Designing a minibinder against a carbohydrate sulfotransferase

A tyrosine at the start of a helix stands out on this carbohydrate sulfotransferase, offering a binder both a ring to lean on and backbone to hydrogen-bond with. All structures and binding effects described here are predicted by computation, not measured.

Target sequence: MQSEKCCPKFDPAPWQEKRFDWHDKLFVKDHVFTLFYMPITFGRTVKRMLKKLEASDATCQDNMILSDHTSKWNMDLYMAVDKPLKDAENVTFNGHMLSKVYEGPYKDTGKWCNDFETFAGEHKLNINQWFMWYTTCPKCAKKYGKNYVAILGKTNYLL

Starting binder, 77 residues in three helices and their loops: NDDDDDDRSSSRHGHRKFFELMEKFFDLLKKLGGGEDPDELFAAFFFDDDGDYPDEDSPAVRRLIVLYLQFLRELLQ

Modelled complex:
């Protein structure tokens, strides 16, 4: 991954208030131990996934790593990849996706989740699964002057 | 609502609980830490200063874990 001066600048345009369909979009899945929701092994898990990426000569598409807080004790991570990785849990996503990009401090993420639900309702979509995409490290956020968090939702139409 | 303590989780429930706890934790750290930026503290779970991914062997992550355990002890009594 980029460990030089800054991570790649996040471009919100492809993800800002978008609806799109994924057809067998390829991810590598792993898990993070959370201690009462706090992600304890996040870095260890990402490093493990990146080693598998490098070992397979693959790329992380759009630098996308999606997080799903599934319980007090677990967070699933999904890294988008261009081809299956060796010794990894390869999975595919299918379905109608909704995305919206938020800019600002992390303390506002609860408000952003509320907004994302309202946004889904405006499109008559029910959100089946939520993903948070944390795009920007603090150093890069200062350099770019912005911090973006994207919320993606796997959806279906309201009944 | 009040019955969401059953530990069964949906994607939405887990994210909301995480953000609620983090907000309270960072409010406590701001009062105790003497002005540390809450966004930088939150980001330390995911990134170091060079954009790398620190793990629980990192001193910064270990300190955050200790502070979080103290926070949980007070929160849960």
């Amino acid at each position: 991954m980029q460990s030089e001066k800054c991570c790649p600048k996040f471009d919100p345009a492809p993800w800002q208030e978008k609806r799109f369909d994924w057809h067998d979009k390829l991810f590598v899945k792993d898990h993070v131990f959370t201690l009462f929701y706090m992600p304890i092994t996040f870095g260890r898990t990402v490093k493990r996934m990146l080693k598998k990426l490098e070992a397979s000569d693959a790329t992380c598409q759009d630098n996308m790593i999606l997080s799903d807080h599934t319980s007090k004790w677990n967070m699933d991570l999904y890294m988008a990849v261009d081809k299956p990785l060796k010794d990894a849990e390869n999975v595919t996503f299918n379905g109608h996706m909704l995305s919206k990009v938020y800019e600002g401090p992390y303390k506002d993420t609860g408000k952003w989740c509320n907004d994302f639900e309202t946004f889904a309702g405006e499109h008559k979509l029910n959100i089946n699964q939520w993903f948070m995409w944390y795009t920007t490290c603090p150093k890069c956020a200062k350099k770019y002057g912005k911090n973006y968090v994207a919320i993606l939702g796997k959806t279906n139409y309201l009944l | 609502n009040d019955d969401d303590d059953d530990d069964r989780s949906s994607s939405r429930h887990g994210h909301r609980k995480f953000f609620e706890l983090m907000e309270k934790f960072f409010d406590l750290l701001k009062k105790l830490g003497g002005g540390e930026d809450p966004d930088e503290l939150f980001a330390a779970f995911f990134f170091d200063d060079d954009g790398d991914y620190p793990d629980e062997d990192s001193p910064a992550v270990r300190r955050l874990i200790v502070l979080y355990l103290q926070f949980l002890r007070e929160l849960l009594q």

That tyrosine, target Y106, meets binder helix 2. Helix 1 lies across target H69 and W130, helix 3 covers part of the hydrophobic target stretch from L35 to I40, and an acidic binder loop faces target R44 and K47. Every substitution is in the binder, and each mutant is built on and compared with the current lead, initially the starting design.

Mutant 1. The substitutions are S to G at position 9, K to N at 17 and D to E at 57. S9 has no steady partner, K17 rests on target Y37, and D57 forms a salt bridge with target R44. Predicted affinity holds level, so the lead stays. N17 adds a hydrogen bond to target Y37 while E57 loses the bridge, possibly an even trade.

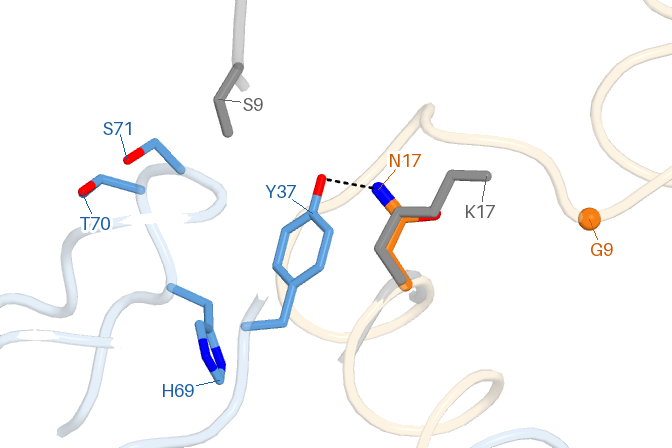
Positions 17 (K to N) and 9 (S to G), with old side chains gray, new ones orange, and target Y37, H69, T70 and S71 blue. Dashes in these pictures mark polar contacts in a single prediction; a bond that most other predictions lack is treated as absent in the text.

Mutant 2. Here S goes to T at position 9, D to E at 39 and E to K at 74. Only D39 engages the target, touching P105 and Y106 and hydrogen-bonding to the latter's backbone. The set is predicted to be tolerated, without displacing the lead. The longer E39 also reaches the backbone of target K107, apparently to little benefit.

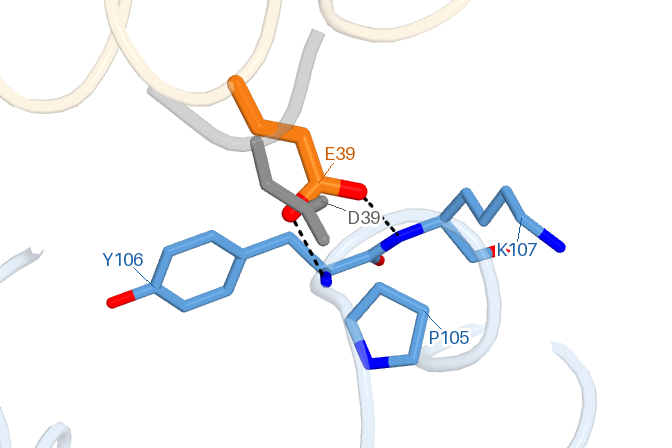
D to E at position 39, beside target P105, Y106 and K107.

Mutant 3. This combines L to R at position 21, F to L at 46 and Y to L at 68. L21 touches target F36 and Y37, F46 touches target P39, F42 and Y134, and Y68 lies on target M38 while bonding to the F36 backbone. Predicted affinity falls, and the mutant is dropped. R21 loses target F36, L46 trades target P39 for Y106, and L68 has no hydroxyl for the backbone bond. Poorer coverage of the hydrophobic stretch is a likely cause.

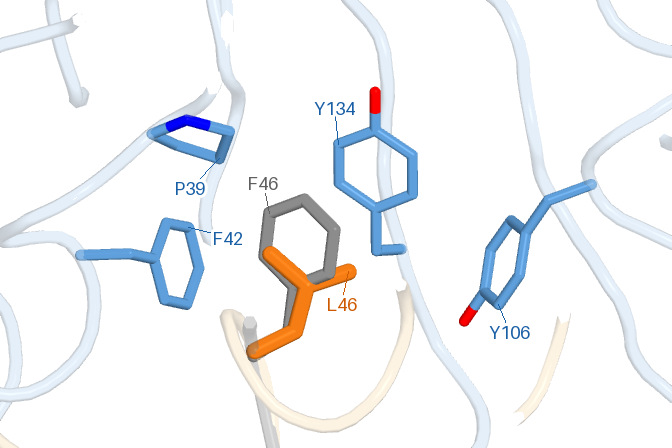
F to L at position 46, among target P39, F42, Y106 and Y134.

Mutant 4. S becomes Y at position 9, G becomes L at 14 and F becomes V at 46. S9 is free, G14 grazes target Y37 and H69, and F46 sits against target P39, F42 and Y134. The predicted effect is neutral, leaving the lead in place. L14 spreads over target Y37, H69, T70 and S71, while V46 keeps only target F42, so a gain may be cancelling a loss.

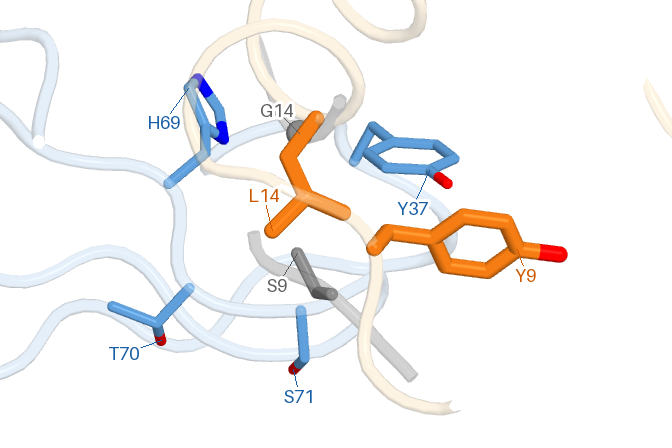
G to L at position 14 and S to Y at 9, with target Y37, H69, T70 and S71.

Mutant 5. The changes are F to H at position 18, F to W at 42 and D to E at 50. F18 contacts target Y37, P39 and H69, binder F42 contacts target Y106 and Y134, and D50 pairs with target K139. The mutant ties in the prediction and is set aside. H18 hydrogen-bonds to target H69 and the Y37 backbone, perhaps offsetting the loss of target Y134 by W42 and of the salt bridge by E50.

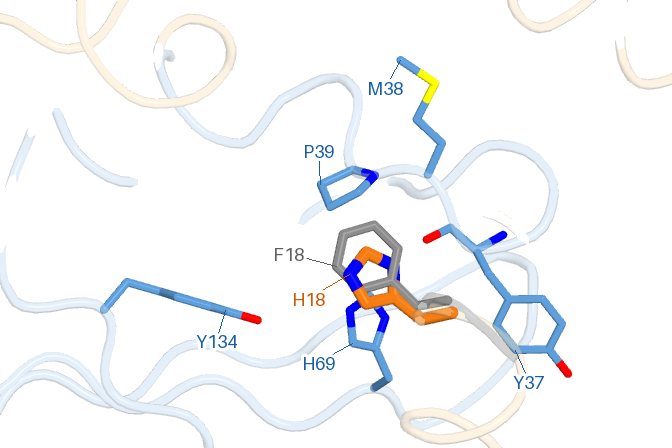
F to H at position 18, near target Y37, M38, P39 and H69.

Mutant 6. E to M at position 56 comes with L to V at 64. E56 forms a salt bridge with target R44, and L64 has no lasting contact. Predicted affinity hardly moves, and the lead stands. M56 lies along target T41 and R44, suggesting that packing can replace a charge pair here.

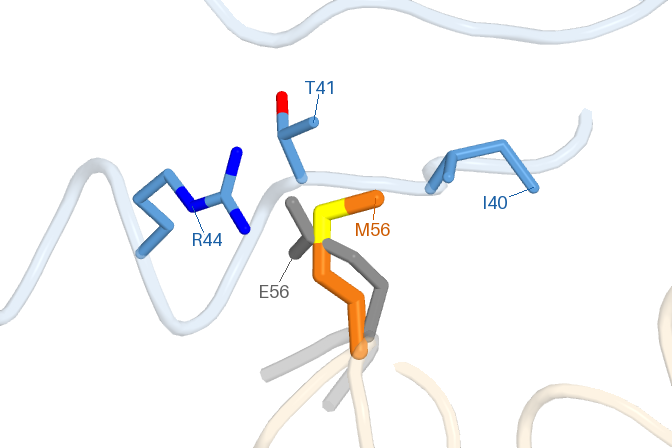
E to M at position 56, with target I40, T41 and R44.

Mutant 7. H goes to K at position 13 and D to Y at 55. H13 brushes target Y37, while D55 touches target G43 and R44 and pairs with K47. Together they are predicted to be tolerated, but are not kept. K13 makes no steady contact, and Y55 rests against target R44 and K47, whose long side chains plausibly suit a ring.

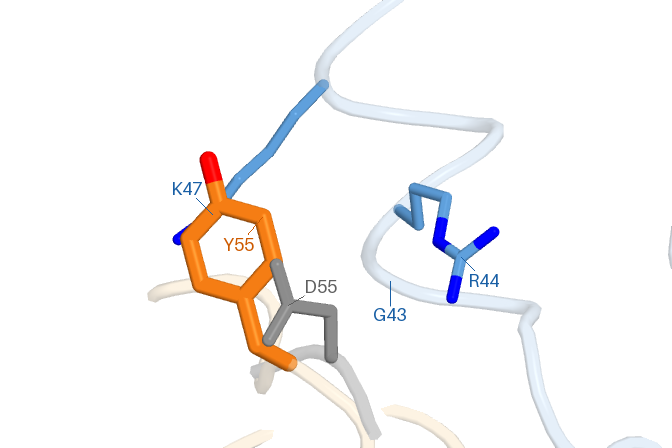
D to Y at position 55, with target G43, R44 and K47.

Mutant 8. This takes G to R at position 14, E to A at 40 and Y to M at 68. G14 skims target Y37 and H69, E40 pairs with target K142, and Y68 holds target M38 and the F36 backbone. The prediction is level and the lead unchanged. R14 bonds to the backbone of target H69 and T70, and M68 packs against target M38 and I40, which may balance the lost salt bridge and hydroxyl.

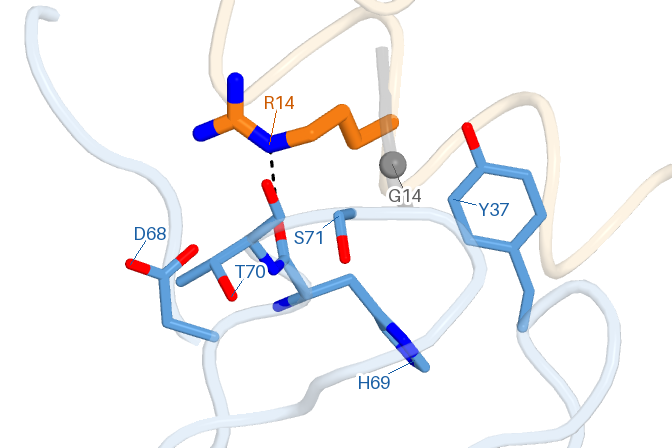
G to R at position 14, near target Y37, H69 and T70.

Mutant 9. D changes to E at positions 39 and 49, and A to L at 43. D39 sits on target P105 and Y106, D49 only grazes target K139, and A43 touches target P138. Predicted affinity is about the same, so nothing carries forward. E39 again reaches the target K107 backbone and L43 adds target Y106. The contacts do not explain the lack of a gain.

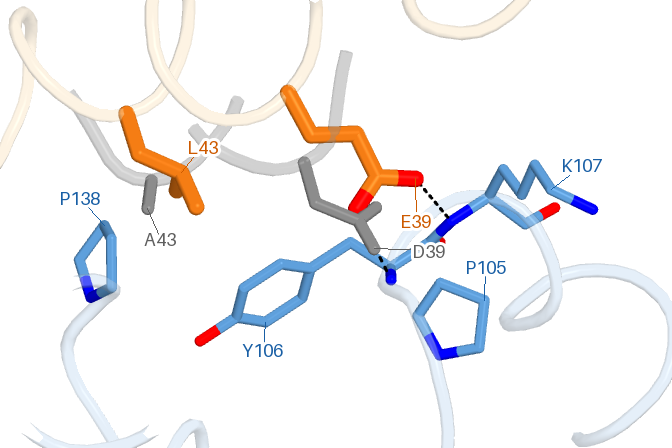
D to E at position 39 and A to L at 43, with target P105, Y106, K107 and P138.

Mutant 10. F to L at position 18 is paired with D to P at 52. F18 lies against target Y37, P39 and H69, whereas D52 has no steady partner. The predicted effect is negative, and the lead is retained. L18 keeps those neighbours and adds target M38, but binder H15 loses contacts with target D68 and W130. The ring may help seat helix 1, though the proline could also strain its loop.

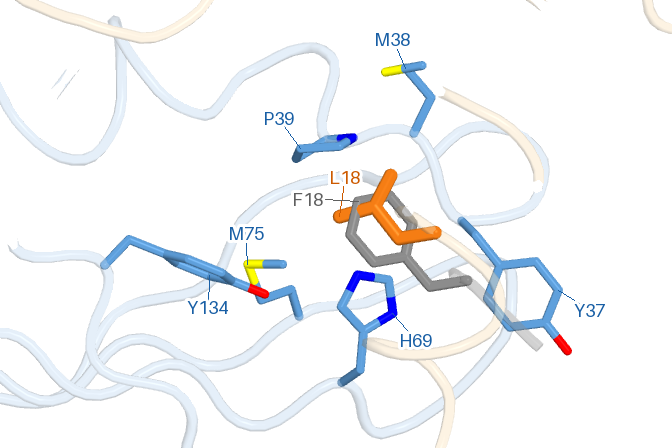
F to L at position 18, among target Y37, M38, P39 and H69.

Mutant 11. The substitutions are S to Q at position 9, L to Y at 21 and P to V at 54. S9 is unengaged, L21 touches target F36 and Y37, and P54 skims target G43 and K47. This mutant comes out ahead in the prediction and becomes the current lead. Q9 hydrogen-bonds to target Y37, Y21 rests on target F36, V54 stays peripheral, and binder Y68 gains a bond to the target L35 backbone. A better fit along this stretch is plausible, but the credit cannot be divided.

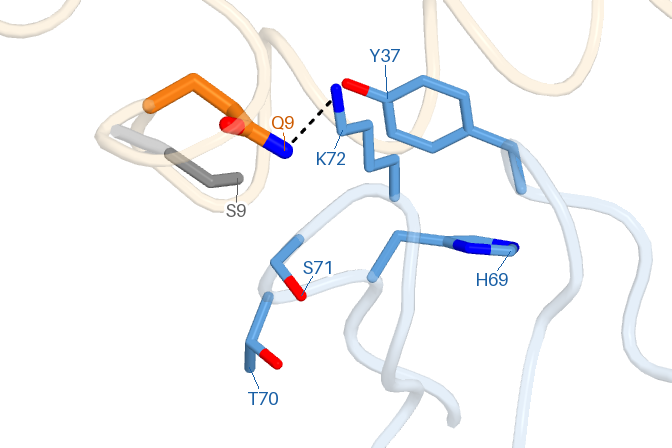
S to Q at position 9, with target Y37 and H69 through K72.

Mutant 12. M goes to R at position 22 and F to Y at 46. M22 touches target M38, and F46 touches target P39 and F42. Predicted affinity rises, and both substitutions enter the lead. R22 keeps target M38, adds Y106, and hydrogen-bonds to target T109 and the Y106 backbone. Y46 bonds to the target P39 backbone. Each adds a polar anchor while keeping its packing, which probably explains their joint benefit.

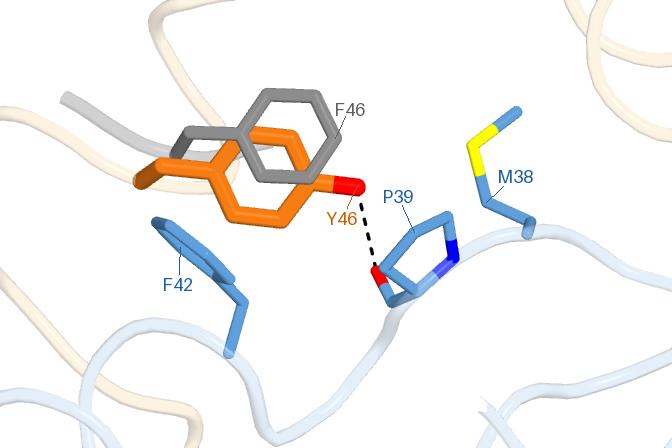
F to Y at position 46, beside target M38, P39 and F42.

Mutant 13. This has D to L at position 4, F to L at 18 and F to A at 42. D4 is free, F18 now contacts target Y37, M38, P39 and H69, and binder F42 brushes target M38 and Y106. The combination is predicted to be damaging and is discarded. L4 and A42 have no steady contacts, L18 loses target P39, and binder Y46 loses its backbone bond. As in mutant 10, binder H15 stops packing against target W130, strengthening the case for a ring at 18.

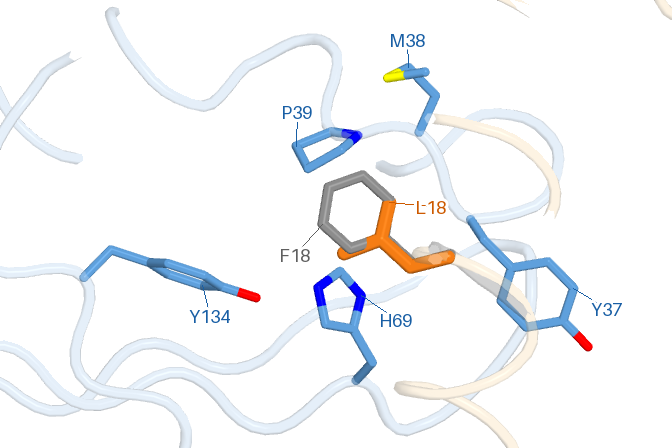
F to L at position 18, with target Y37, M38, P39, H69 and Y134.

Mutant 14. D becomes F at position 4, R becomes Y at 22 and F becomes T at 42. D4 has no partner, R22 engages target M38, Y106 and T109, and binder F42 lightly touches target M38 and Y106. The mutant comes out behind in the prediction, so the lead holds. Y22 retains only packing against target Y106, while F4 and T42 are unengaged. The lost arginine bonds are a likely cause, although this mutant and the previous one both remove the ring at 42.

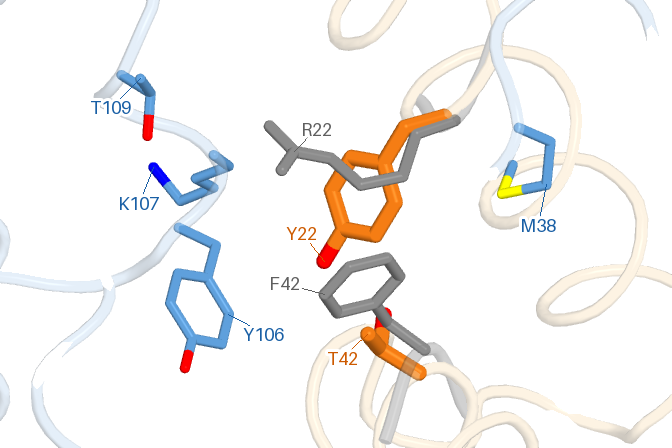
R to Y at position 22 and F to T at 42, with target M38, Y106, K107 and T109.

Mutant 15. The changes are G to L at position 14, K to E at 30 and A to L at 43. G14 scarcely reaches target Y37 and H69, K30 is free, and A43 touches target P138. The predicted effect is positive, making this the current lead. L14 covers target H69, T70 and S71, L43 spans target Y106 and P138, and E30 stays off the interface. The leucines probably fill spare room, though each appeared earlier in a neutral mutant, so context seems to matter.

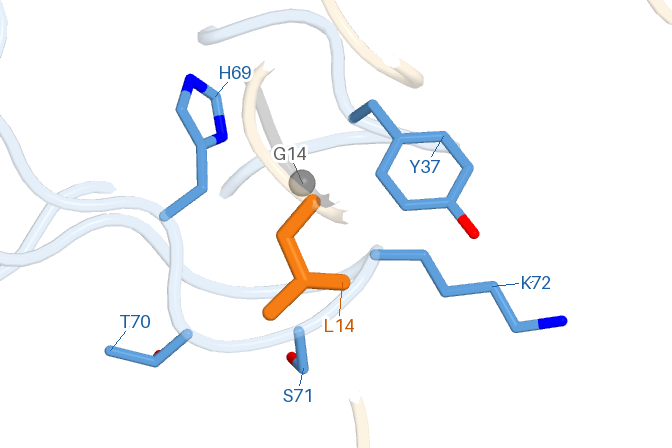
G to L at position 14, near target Y37, H69, T70 and S71.

Mutant 16. Here L goes to K at position 43, Y to F at 68 and L to M at 76. L43 touches target Y106 and P138, Y68 bonds to the backbone of target L35 and F36, and L76 rests on target F36. Predicted affinity falls, and the lead is kept. All three retain their packing and K43 bonds to target N147, but F68 cannot make the backbone bonds. Binder E40 and D55 also lose salt bridges to target K142 and R44, respectively. The missing hydroxyl and a new positive charge near target lysines are both suspects.

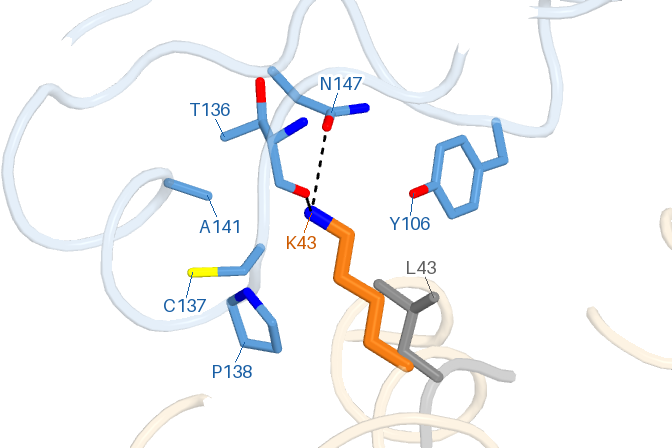
L to K at position 43, with target Y106, P138 and N147.

Mutant 17. This takes G to A at position 35, D to E at 39 and D to N at 52. Only D39 contacts the target, at P105 and Y106. The predicted effect is neutral, and the lead stays. E39 once more adds a bond to the target K107 backbone, perhaps worth no more than the bond to water it replaces.

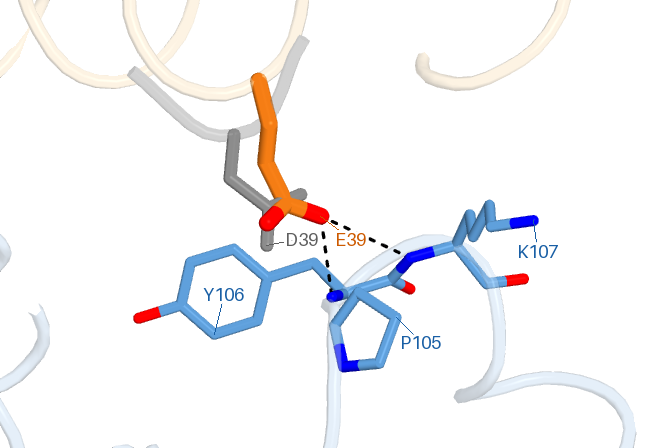
D to E at position 39, alongside target P105, Y106 and K107.

The best design overall is mutant 15, which comes out far ahead of the start in the prediction and has a confidently modelled interface. It carries Q9, Y21 and V54 from mutant 11, R22 and Y46 from mutant 12, and its own L14, E30 and L43.

Final sequence: NDDDDDDRQSSRHLHRKFFEYREKFFDLLEKLGGGEDPDELFLAFYFDDDGDYVDEDSPAVRRLIVLYLQFLRELLQ

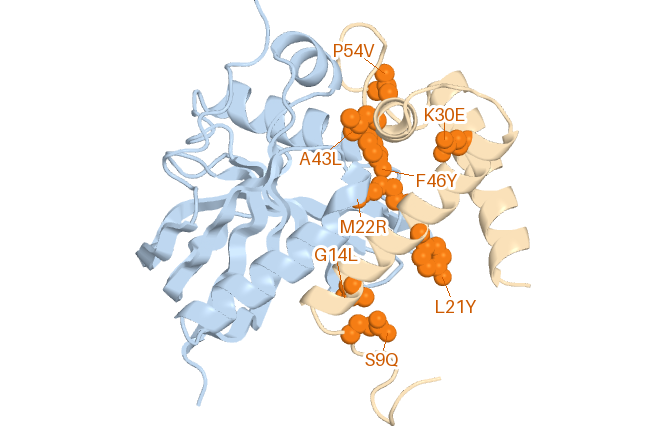
The final complex, with the target pale blue, the binder pale orange and side chains that differ from the start as orange spheres.

What does this target want? Since the substitutions come in groups, preferences at single positions are inferences. The predictions favor aromatic binder residues at 18, 21, 46 and 68 around target L35 to P39, with tyrosines at 46 and 68 to bond to its backbone. They favor arginine at binder position 22, reaching target Y106 and T109, and leucines at 14 and 43, against target H69 and P138 respectively. Binder H15 on target W130 and an acidic loop facing target R44 and K47 complete the interface, although the acid at 55 or 56 can give way to a side chain that packs.

The predictions disfavor combinations that put leucine at binder position 18, replace R22, shrink binder F42, strip the rings from both 46 and 68, or pair lysine at 43 with phenylalanine at 68. Lengthening binder D39 to E adds a hydrogen bond but brings no evident gain in predicted affinity.